A lysine flanked by a proline and several acidic residues marked the binding site on the bacterial enamine deaminase RidA, the target of a 64-residue helical minibinder. All structures and binding effects described here were computed, and none was measured.

Target sequence: MAKRTVIEIPGLAHGVPIPNGAKIGNVIFSSAISGKNTETGKLPPDPDEQAEVMFHNLRKFMELAGGTPENIGKMTVFLRDEKYRDSINKAWLKMFPDEHNRPARHAVKADLRGEVLFQIEVMAVL

Starting binder: NHQLRRRLREFQRELREAQRELARNQATPSPDPEYSRIKNEFDRDHIRALQRIIRRLLAEMAAQ

Structure prediction before any mutation:
Amino acid sequence: MAKRTVIEIPGLAHGVPIPNGAKIGNVIFSSAISGKNTETGKLPPDPDEQAEVMFHNLRKFMELAGGTPENIGKMTVFLRDEKYRDSINKAWLKMFPDEHNRPARHAVKADLRGEVLFQIEVMAVL
Amino acid sequence: NHQLRRRLREFQRELREAQRELARNQATPSPDPEYSRIKNEFDRDHIRALQRIIRRLLAEMAAQ
Repeated sequence: MAKRTVIEIPGLAHGVPIPNGAKIGNVIFSSAISGKNTETGKLPPDPDEQAEVMFHNLRKFMELAGGTPENIGKMTVFLRDEKYRDSINKAWLKMFPDEHNRPARHAVKADLRGEVLFQIEVMAVL
Repeated sequence: NHQLRRRLREFQRELREAQRELARNQATPSPDPEYSRIKNEFDRDHIRALQRIIRRLLAEMAAQ
């Protein structure tokens, strides 16, 4: 019988009863991951900086889940505005430089809270 | 293989560029020290990913 375990990133706790992610067997599901700096609680206002912090948080999430970004099968991107796609793409290409070895990706526009320009969710398999 | 050699040259160029970017950022860091630390770690991870790809391509070429 599959048993769900919780994944938490120190400093990225939500203000609600929602974990940063969950693991069932070798399958990983994340909640929203943003570009919030876990040490200061701040979101960089620059989109390139915010995207880099967000991808840094994604790597930390994957490590805490017992994997690496290479285990990511799918990423969903939520953008406040299409103009922020370029900032996401810059960080994405640095994390996944091999065009023959990238996760599936889909982006949608969304109303996002506060200073959040974008956020991501991933599904991964260990 | 022409394809493998082309890809290798492209990733080697990208690696040199990534190493230069890290050096520039260390020499002239962001005025935000918390972001600077994250930026450096992110750039180092990018370099490691490129090095891994280059090693895989070199091994594949050696097997031919």

The binder's second helix ran past that lysine, Lys94, and made most of the contacts, while its first helix added a few. Each design below mutated the incumbent, the best binder up to that point. Mutated residues always belong to the binder, and the partners they touch to the target.

## Design 1: Both helices

Phe11→Trp/Glu21→Met/Tyr35→His/Ile38→Ala altered widely spaced contacts. Phe11 had rested on Pro97 and Asp98, Glu21 had paired with Lys94, Tyr35 had touched Glu49, Glu52 and Val53, and Ile38 had covered Val53 and His56. The predicted loss was large. The model found no reliable placement for the binder, and no single mutation could be blamed.

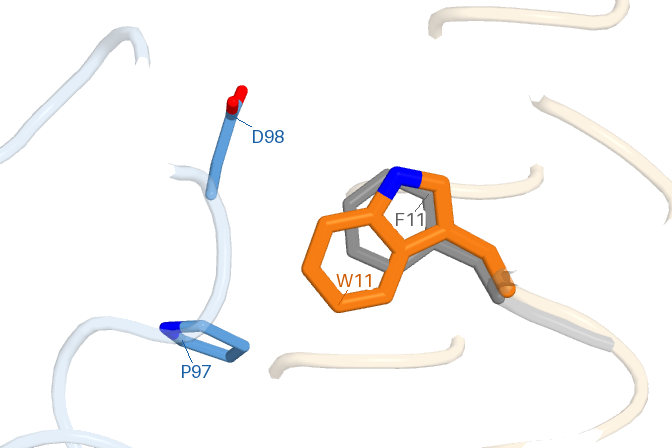
Phe11→Trp overlaid on the earlier pose, with the old side chain gray, the new one orange, and target Pro97 and Asp98 blue. Only one of the repeated predictions is pictured each time, with dashes for its possible hydrogen bonds; the description keeps to bonds found in a majority of the models.

## Design 2: Two salt bridges

Asp45→Gln/Arg56→His replaced the charged partners of Arg59 and Glu70, respectively. The calculation strongly disfavored it. Gln45 still lay against Arg59, but His56 found no lasting partner. Losing both salt bridges together may have been the cost.

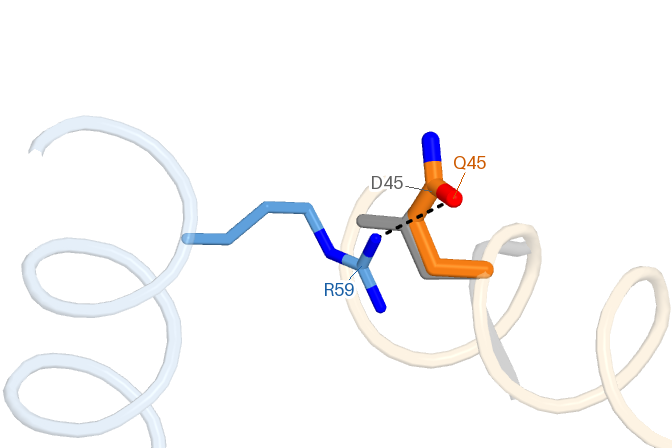
Asp45→Gln beside target Arg59.

## Design 3: Along the second helix

Glu34→Arg/Ile38→Thr/Glu41→Gln/Arg56→Leu changed residues that had touched, in order, Thr40, Val53 and His56, His56 again, and Glu70. By the model, this design was far less likely to bind. Its placement was too uncertain for contacts to explain why.

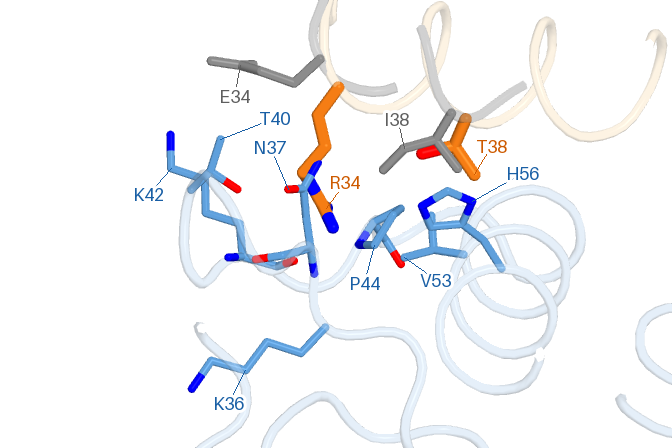
Ile38→Thr/Glu34→Arg overlaid on the earlier pose, near target Thr40, Val53 and His56.

## Design 4: The central ring

Phe42→Met replaced a ring nestled among Glu52, Phe55, Ala91 and Lys94. The predicted effect was negative. Methionine reached only Phe55 and His56, suggesting that a flexible chain filled this hollow less well than a broad ring.

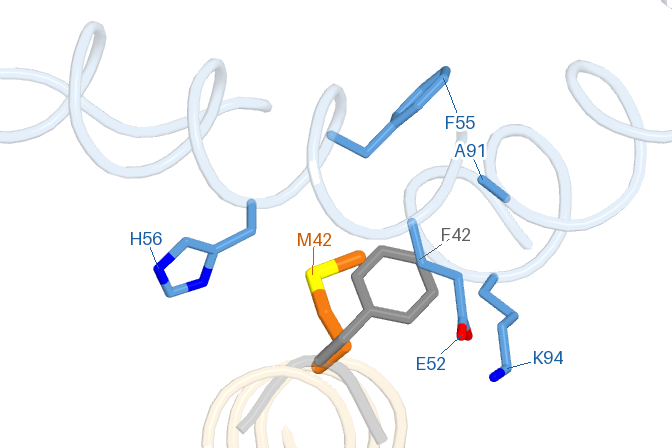
Phe42→Met among target Glu52, Phe55, His56, Ala91 and Lys94.

## Design 5: Facing the proline loop

In Phe11→Ile/Glu14→Arg, the phenylalanine had covered Pro97 and Asp98, while the glutamate had grazed Pro97. The pair was expected to reduce affinity. Arg14 hydrogen-bonded to the Pro97 backbone, but Ile11 lost touch with the target. The new bond probably did not repay the lost packing.

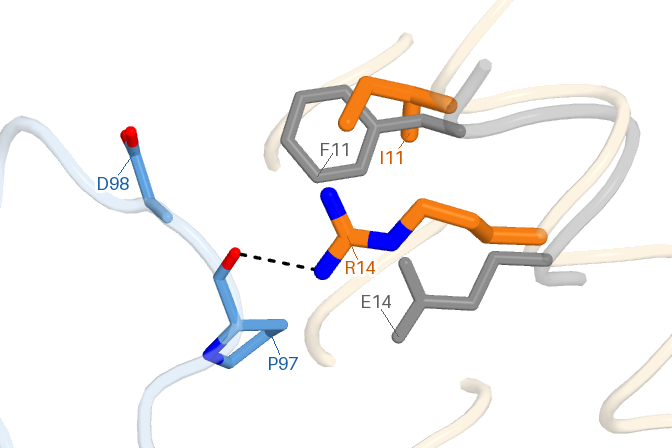
Phe11→Ile/Glu14→Arg beside target Pro97 and Asp98.

## Design 6: A ring for an acid

Asp45→Tyr removed the charge paired with Arg59. The prediction hardly moved. Tyrosine lay against Arg59, Pro69 and Met95, while binder Glu41 took over the salt bridge, which may have compensated.

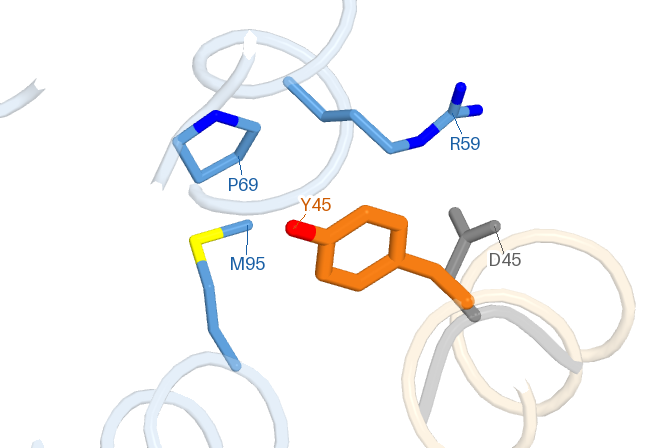
Asp45→Tyr with target Arg59, Pro69 and Met95.

## Design 7: One base for another

Lys39→Arg changed a residue that had paired with Glu52 but also sat near the positive Lys94. The calculation favored it, and it became the incumbent. Arg39 only brushed Glu52, and binder Asp43 no longer neighbored Glu52 or bridged to Lys94. Relief of like-charge repulsion may have outweighed the lost salt bridges.

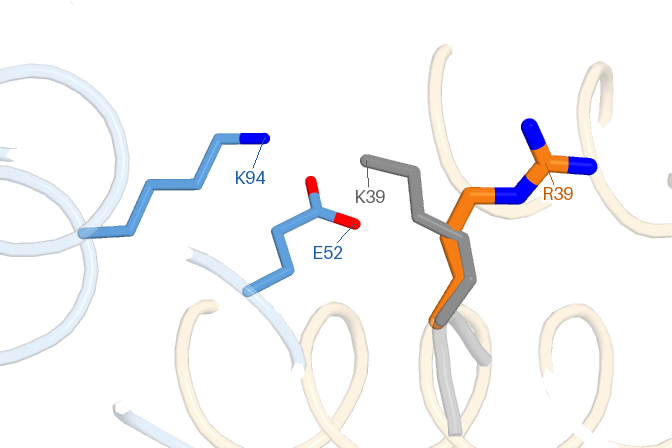
Lys39→Arg near target Glu52 and Lys94.

## Design 8: A larger aliphatic residue

Ala49→Leu enlarged a side chain resting on Pro97. A loss was predicted. Leucine kept that contact, but binder Ile53 came away from Pro97 and Asp98, perhaps displaced by the added bulk.

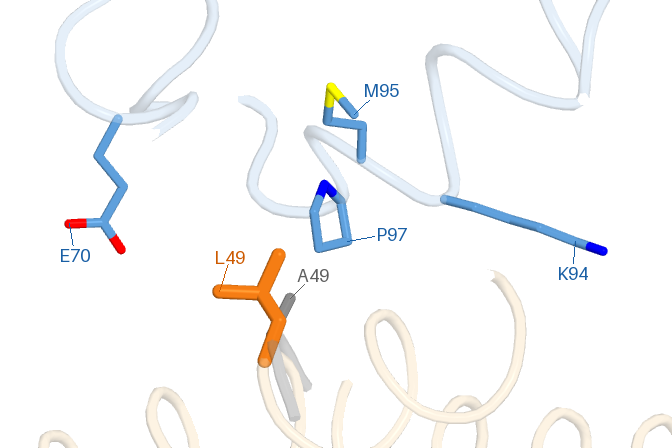
Ala49→Leu near target Glu70, Lys94, Met95 and Pro97.

## Design 9: A longer acid

Asp45→Glu lengthened the partner of Arg59. The predicted effect was neutral. Glutamate preserved both packing and salt bridge, so the flexible arginine apparently accommodated either length.

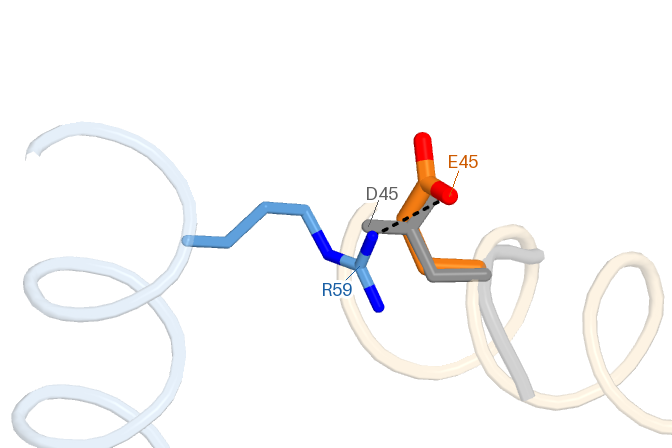
Asp45→Glu beside target Arg59.

## Design 10: Both ends of the site

Glu14→Met/Glu34→Ser/His46→Tyr/Ala49→Leu came next. Glu14 had grazed Pro97, Glu34 had touched Thr40 and the like-charged Glu39, His46 had leaned on Lys94, and Ala49 on Pro97. The set was expected to enhance affinity, and all four mutations were carried forward.

Ser34 hydrogen-bonded to Asn37 and Glu39, and Tyr46 spanned Lys94 and Pro97, while Met14 and Leu49 kept their predecessors' contacts. Trading repulsion for hydrogen bonds plausibly helped, though that change was not isolated. Leu49, disfavored alone, was either tolerated here or outweighed.

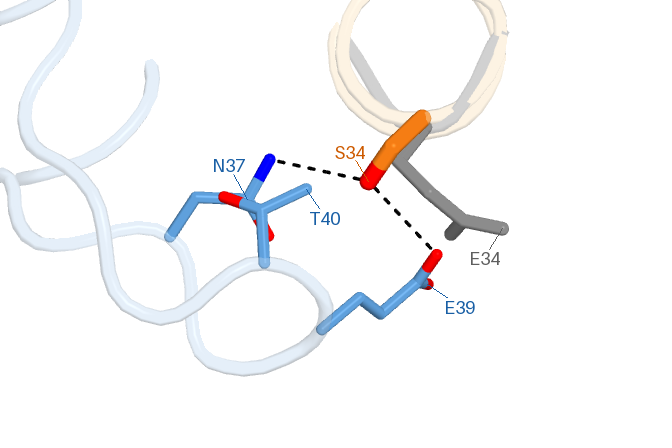
Glu34→Ser with target Asn37, Glu39 and Thr40.

## Design 11: Moving a negative charge

Ser34→Glu/Asp43→Leu replaced the serine bonded to Asn37 and Glu39, and an aspartate that again bridged to Lys94 near Glu52. The predicted effect was strongly negative. The binder shifted to another pose, with Glu34 unpartnered and Leu43 skimming Asn37. The lost polar contacts had probably helped position the helix.

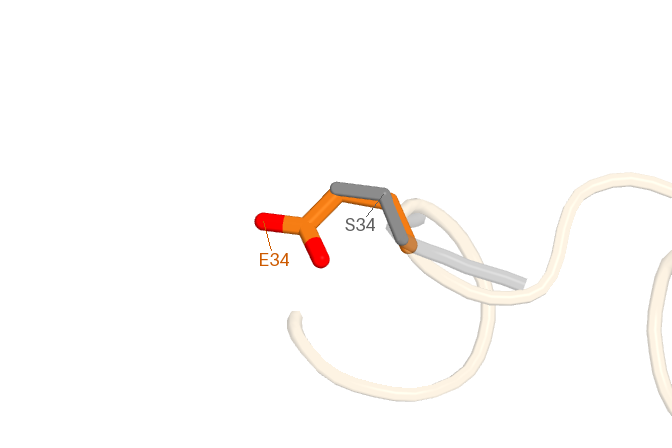
Ser34→Glu with the old binder overlaid on the new pose and no target residue near enough to draw.

## Design 12: Histidine revisited

Tyr46→His reverted the ring lying across Lys94 and Pro97. By the model, binding was about as likely as before, and tyrosine stayed. Histidine touched Lys94 and hydrogen-bonded to its backbone, possibly an even trade for the proline contact.

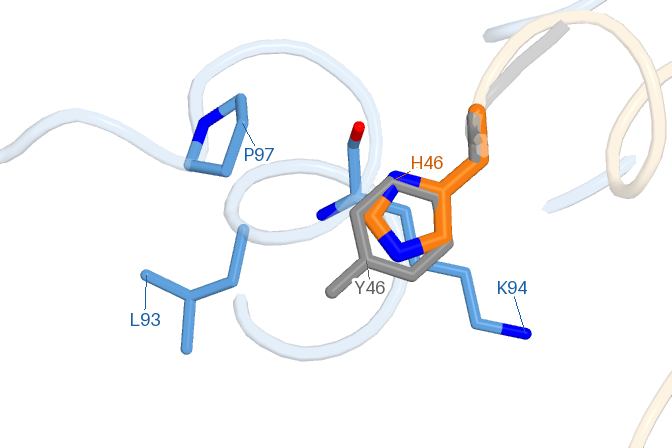
Tyr46→His near target Leu93, Lys94 and Pro97.

## Design 13: Proline and a shorter acid

Arg39→Pro/Glu41→Asp altered a light contact with Glu52 and a salt bridge to Lys60, respectively. A large loss was predicted. Pro39 grazed Glu49 and Glu52, Asp41 merely brushed His56, and binder Ser34 lost its hydrogen bonds. Proline may have distorted the helix, and aspartate may have been too short for Lys60.

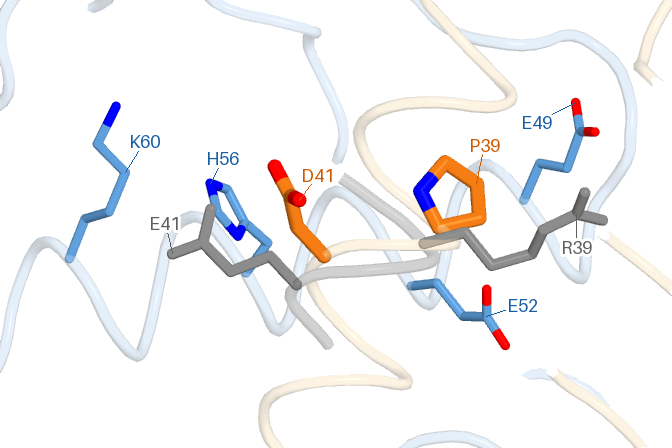
Arg39→Pro/Glu41→Asp with target Glu49, Glu52, His56 and Lys60.

## Design 14: An amide in the first helix

Arg7→Gln removed a salt bridge to Asp98. Expected affinity was essentially unchanged. Glutamine only skimmed His100, suggesting that the bridge had contributed little, as is common for pairs exposed to water.

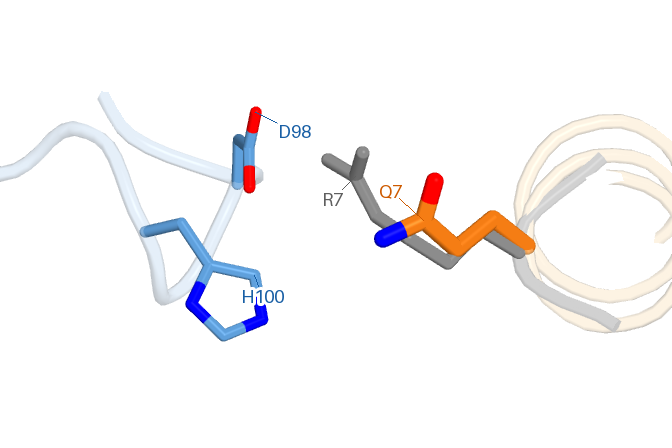
Arg7→Gln near target Asp98 and His100.

## Design 15: Polar residues for rings

Tyr35→Asn/Phe42→Glu replaced one ring that touched Glu49 and Val53 and hydrogen-bonded to Glu52, and another seated among Glu52, Phe55, Ala91 and Lys94. It was heavily disfavored by the calculation. No dependable pose emerged. Stripping aromatic packing while bringing an acid toward target Glu52 was a plausible cause.

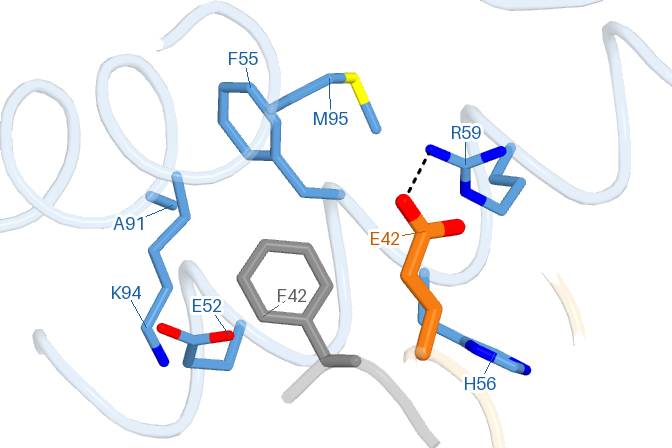
Phe42→Glu with target residues including Glu52, Phe55, Ala91 and Lys94.

## Design 16: A less polar face

Tyr35→Ile/Glu41→Leu/Asp45→Ala/Tyr46→Gly changed the ring by Glu49, Glu52 and Val53, the acids paired with Lys60 and Arg59, and the ring over Lys94 and Pro97. The model rated it less likely to bind. Ile35 met Asn37, Pro44 and Glu49, and Leu41 met His56, but Ala45 and Gly46 scarcely reached the target. The new packing apparently could not replace the rings and bridges, and glycine may have loosened the helix.

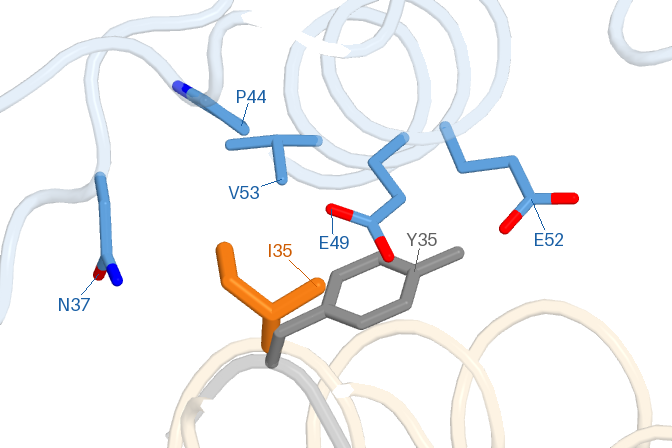
Tyr35→Ile among target Asn37, Pro44, Glu49, Glu52 and Val53.

## Design 17: Methionine in the first helix

Arg7→Met made the partner of Asp98 nonpolar. The calculation showed no real preference, so arginine remained. Like glutamine, methionine just brushed His100, again implying that this charge was dispensable.

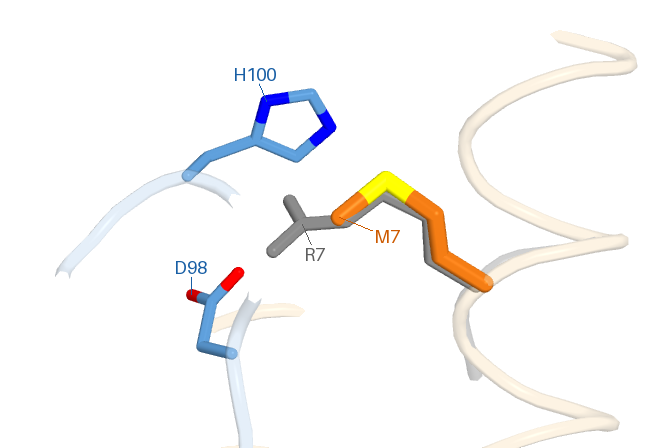
Arg7→Met near target Asp98 and His100.

## Design 18: A ring and an amide

Glu21→Phe/Ser34→Asn replaced an acid paired with Lys94 and the hydroxyl bonded to Asn37 and Glu39. It was expected to reduce affinity sharply. Phe21 made no lasting contact, and Asn34 rested on Thr40 without serine's hydrogen bonds. Either loss could have been responsible.

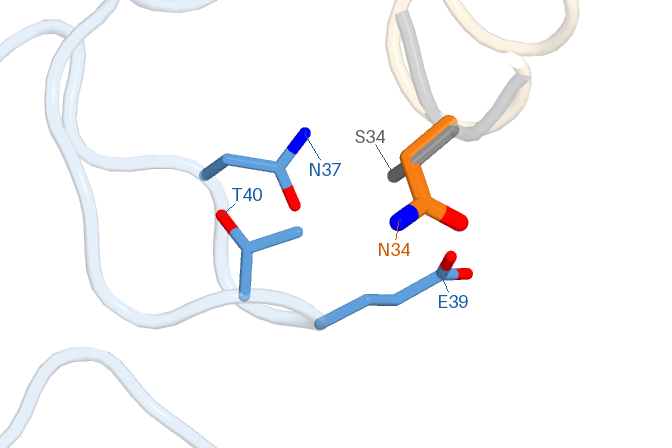
Ser34→Asn with target Asn37, Glu39 and Thr40.

## Design 19: Two aspartates

Asp43→Gln/Asp45→Glu changed one acid that bridged to Lys94 close to the negative Glu52, and another paired with Arg59. The result was a predicted gain and a new incumbent. Gln43 hydrogen-bonded to Lys94, and Glu45 kept the Arg59 bridge. Because Asp45→Glu alone had been neutral in an earlier background, removing the repulsion at position 43 was the likelier cause.

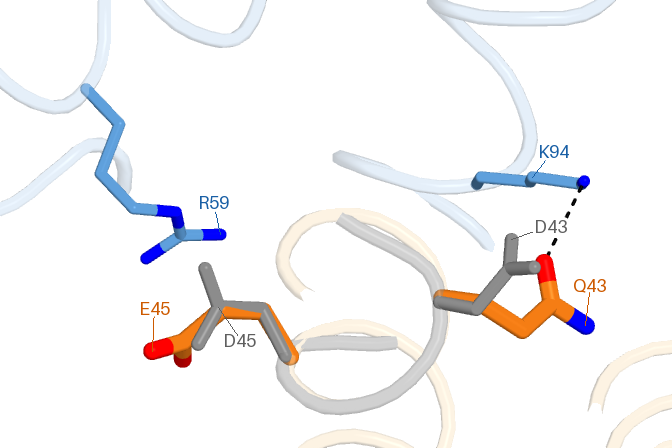
Asp43→Gln/Asp45→Glu with target Arg59 and Lys94.

## What the predictions favored

Design 19 was the best overall, with a confidently modelled interface and a large predicted gain over the start. It carried Glu14→Met/Glu34→Ser/Lys39→Arg/Asp43→Gln/Asp45→Glu/His46→Tyr/Ala49→Leu.

Final binder: NHQLRRRLREFQRMLREAQRELARNQATPSPDPSYSRIRNEFQREYIRLLQRIIRRLLAEMAAQ

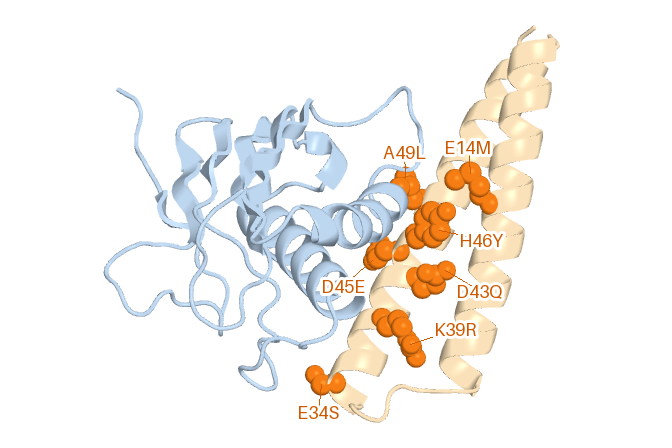
The final complex, with the target pale blue, the binder pale orange and the mutated side chains as orange spheres.

The predictions favored an aromatic core on the binder: most clearly Phe42 against target Phe55 and Ala91, and probably Phe11 on Pro97 and Tyr35 by Val53, which were changed only in combinations. Around it, they favored polar groups that avoided like charges, with a small hydroxyl at binder position 34 facing Asn37 and Glu39, arginine over lysine at 39, and a neutral amide at 43 facing Lys94.

Binder position 7 tolerated uncharged residues, 45 took either acid or tyrosine, and 46 took histidine or tyrosine. The changes to avoid, by the model, were stripping the core rings, enlarging position 49 on its own and, judging from combined mutations, putting proline in the second helix or giving up several polar contacts at once among binder positions 21, 34, 41, 43, 45 and 56.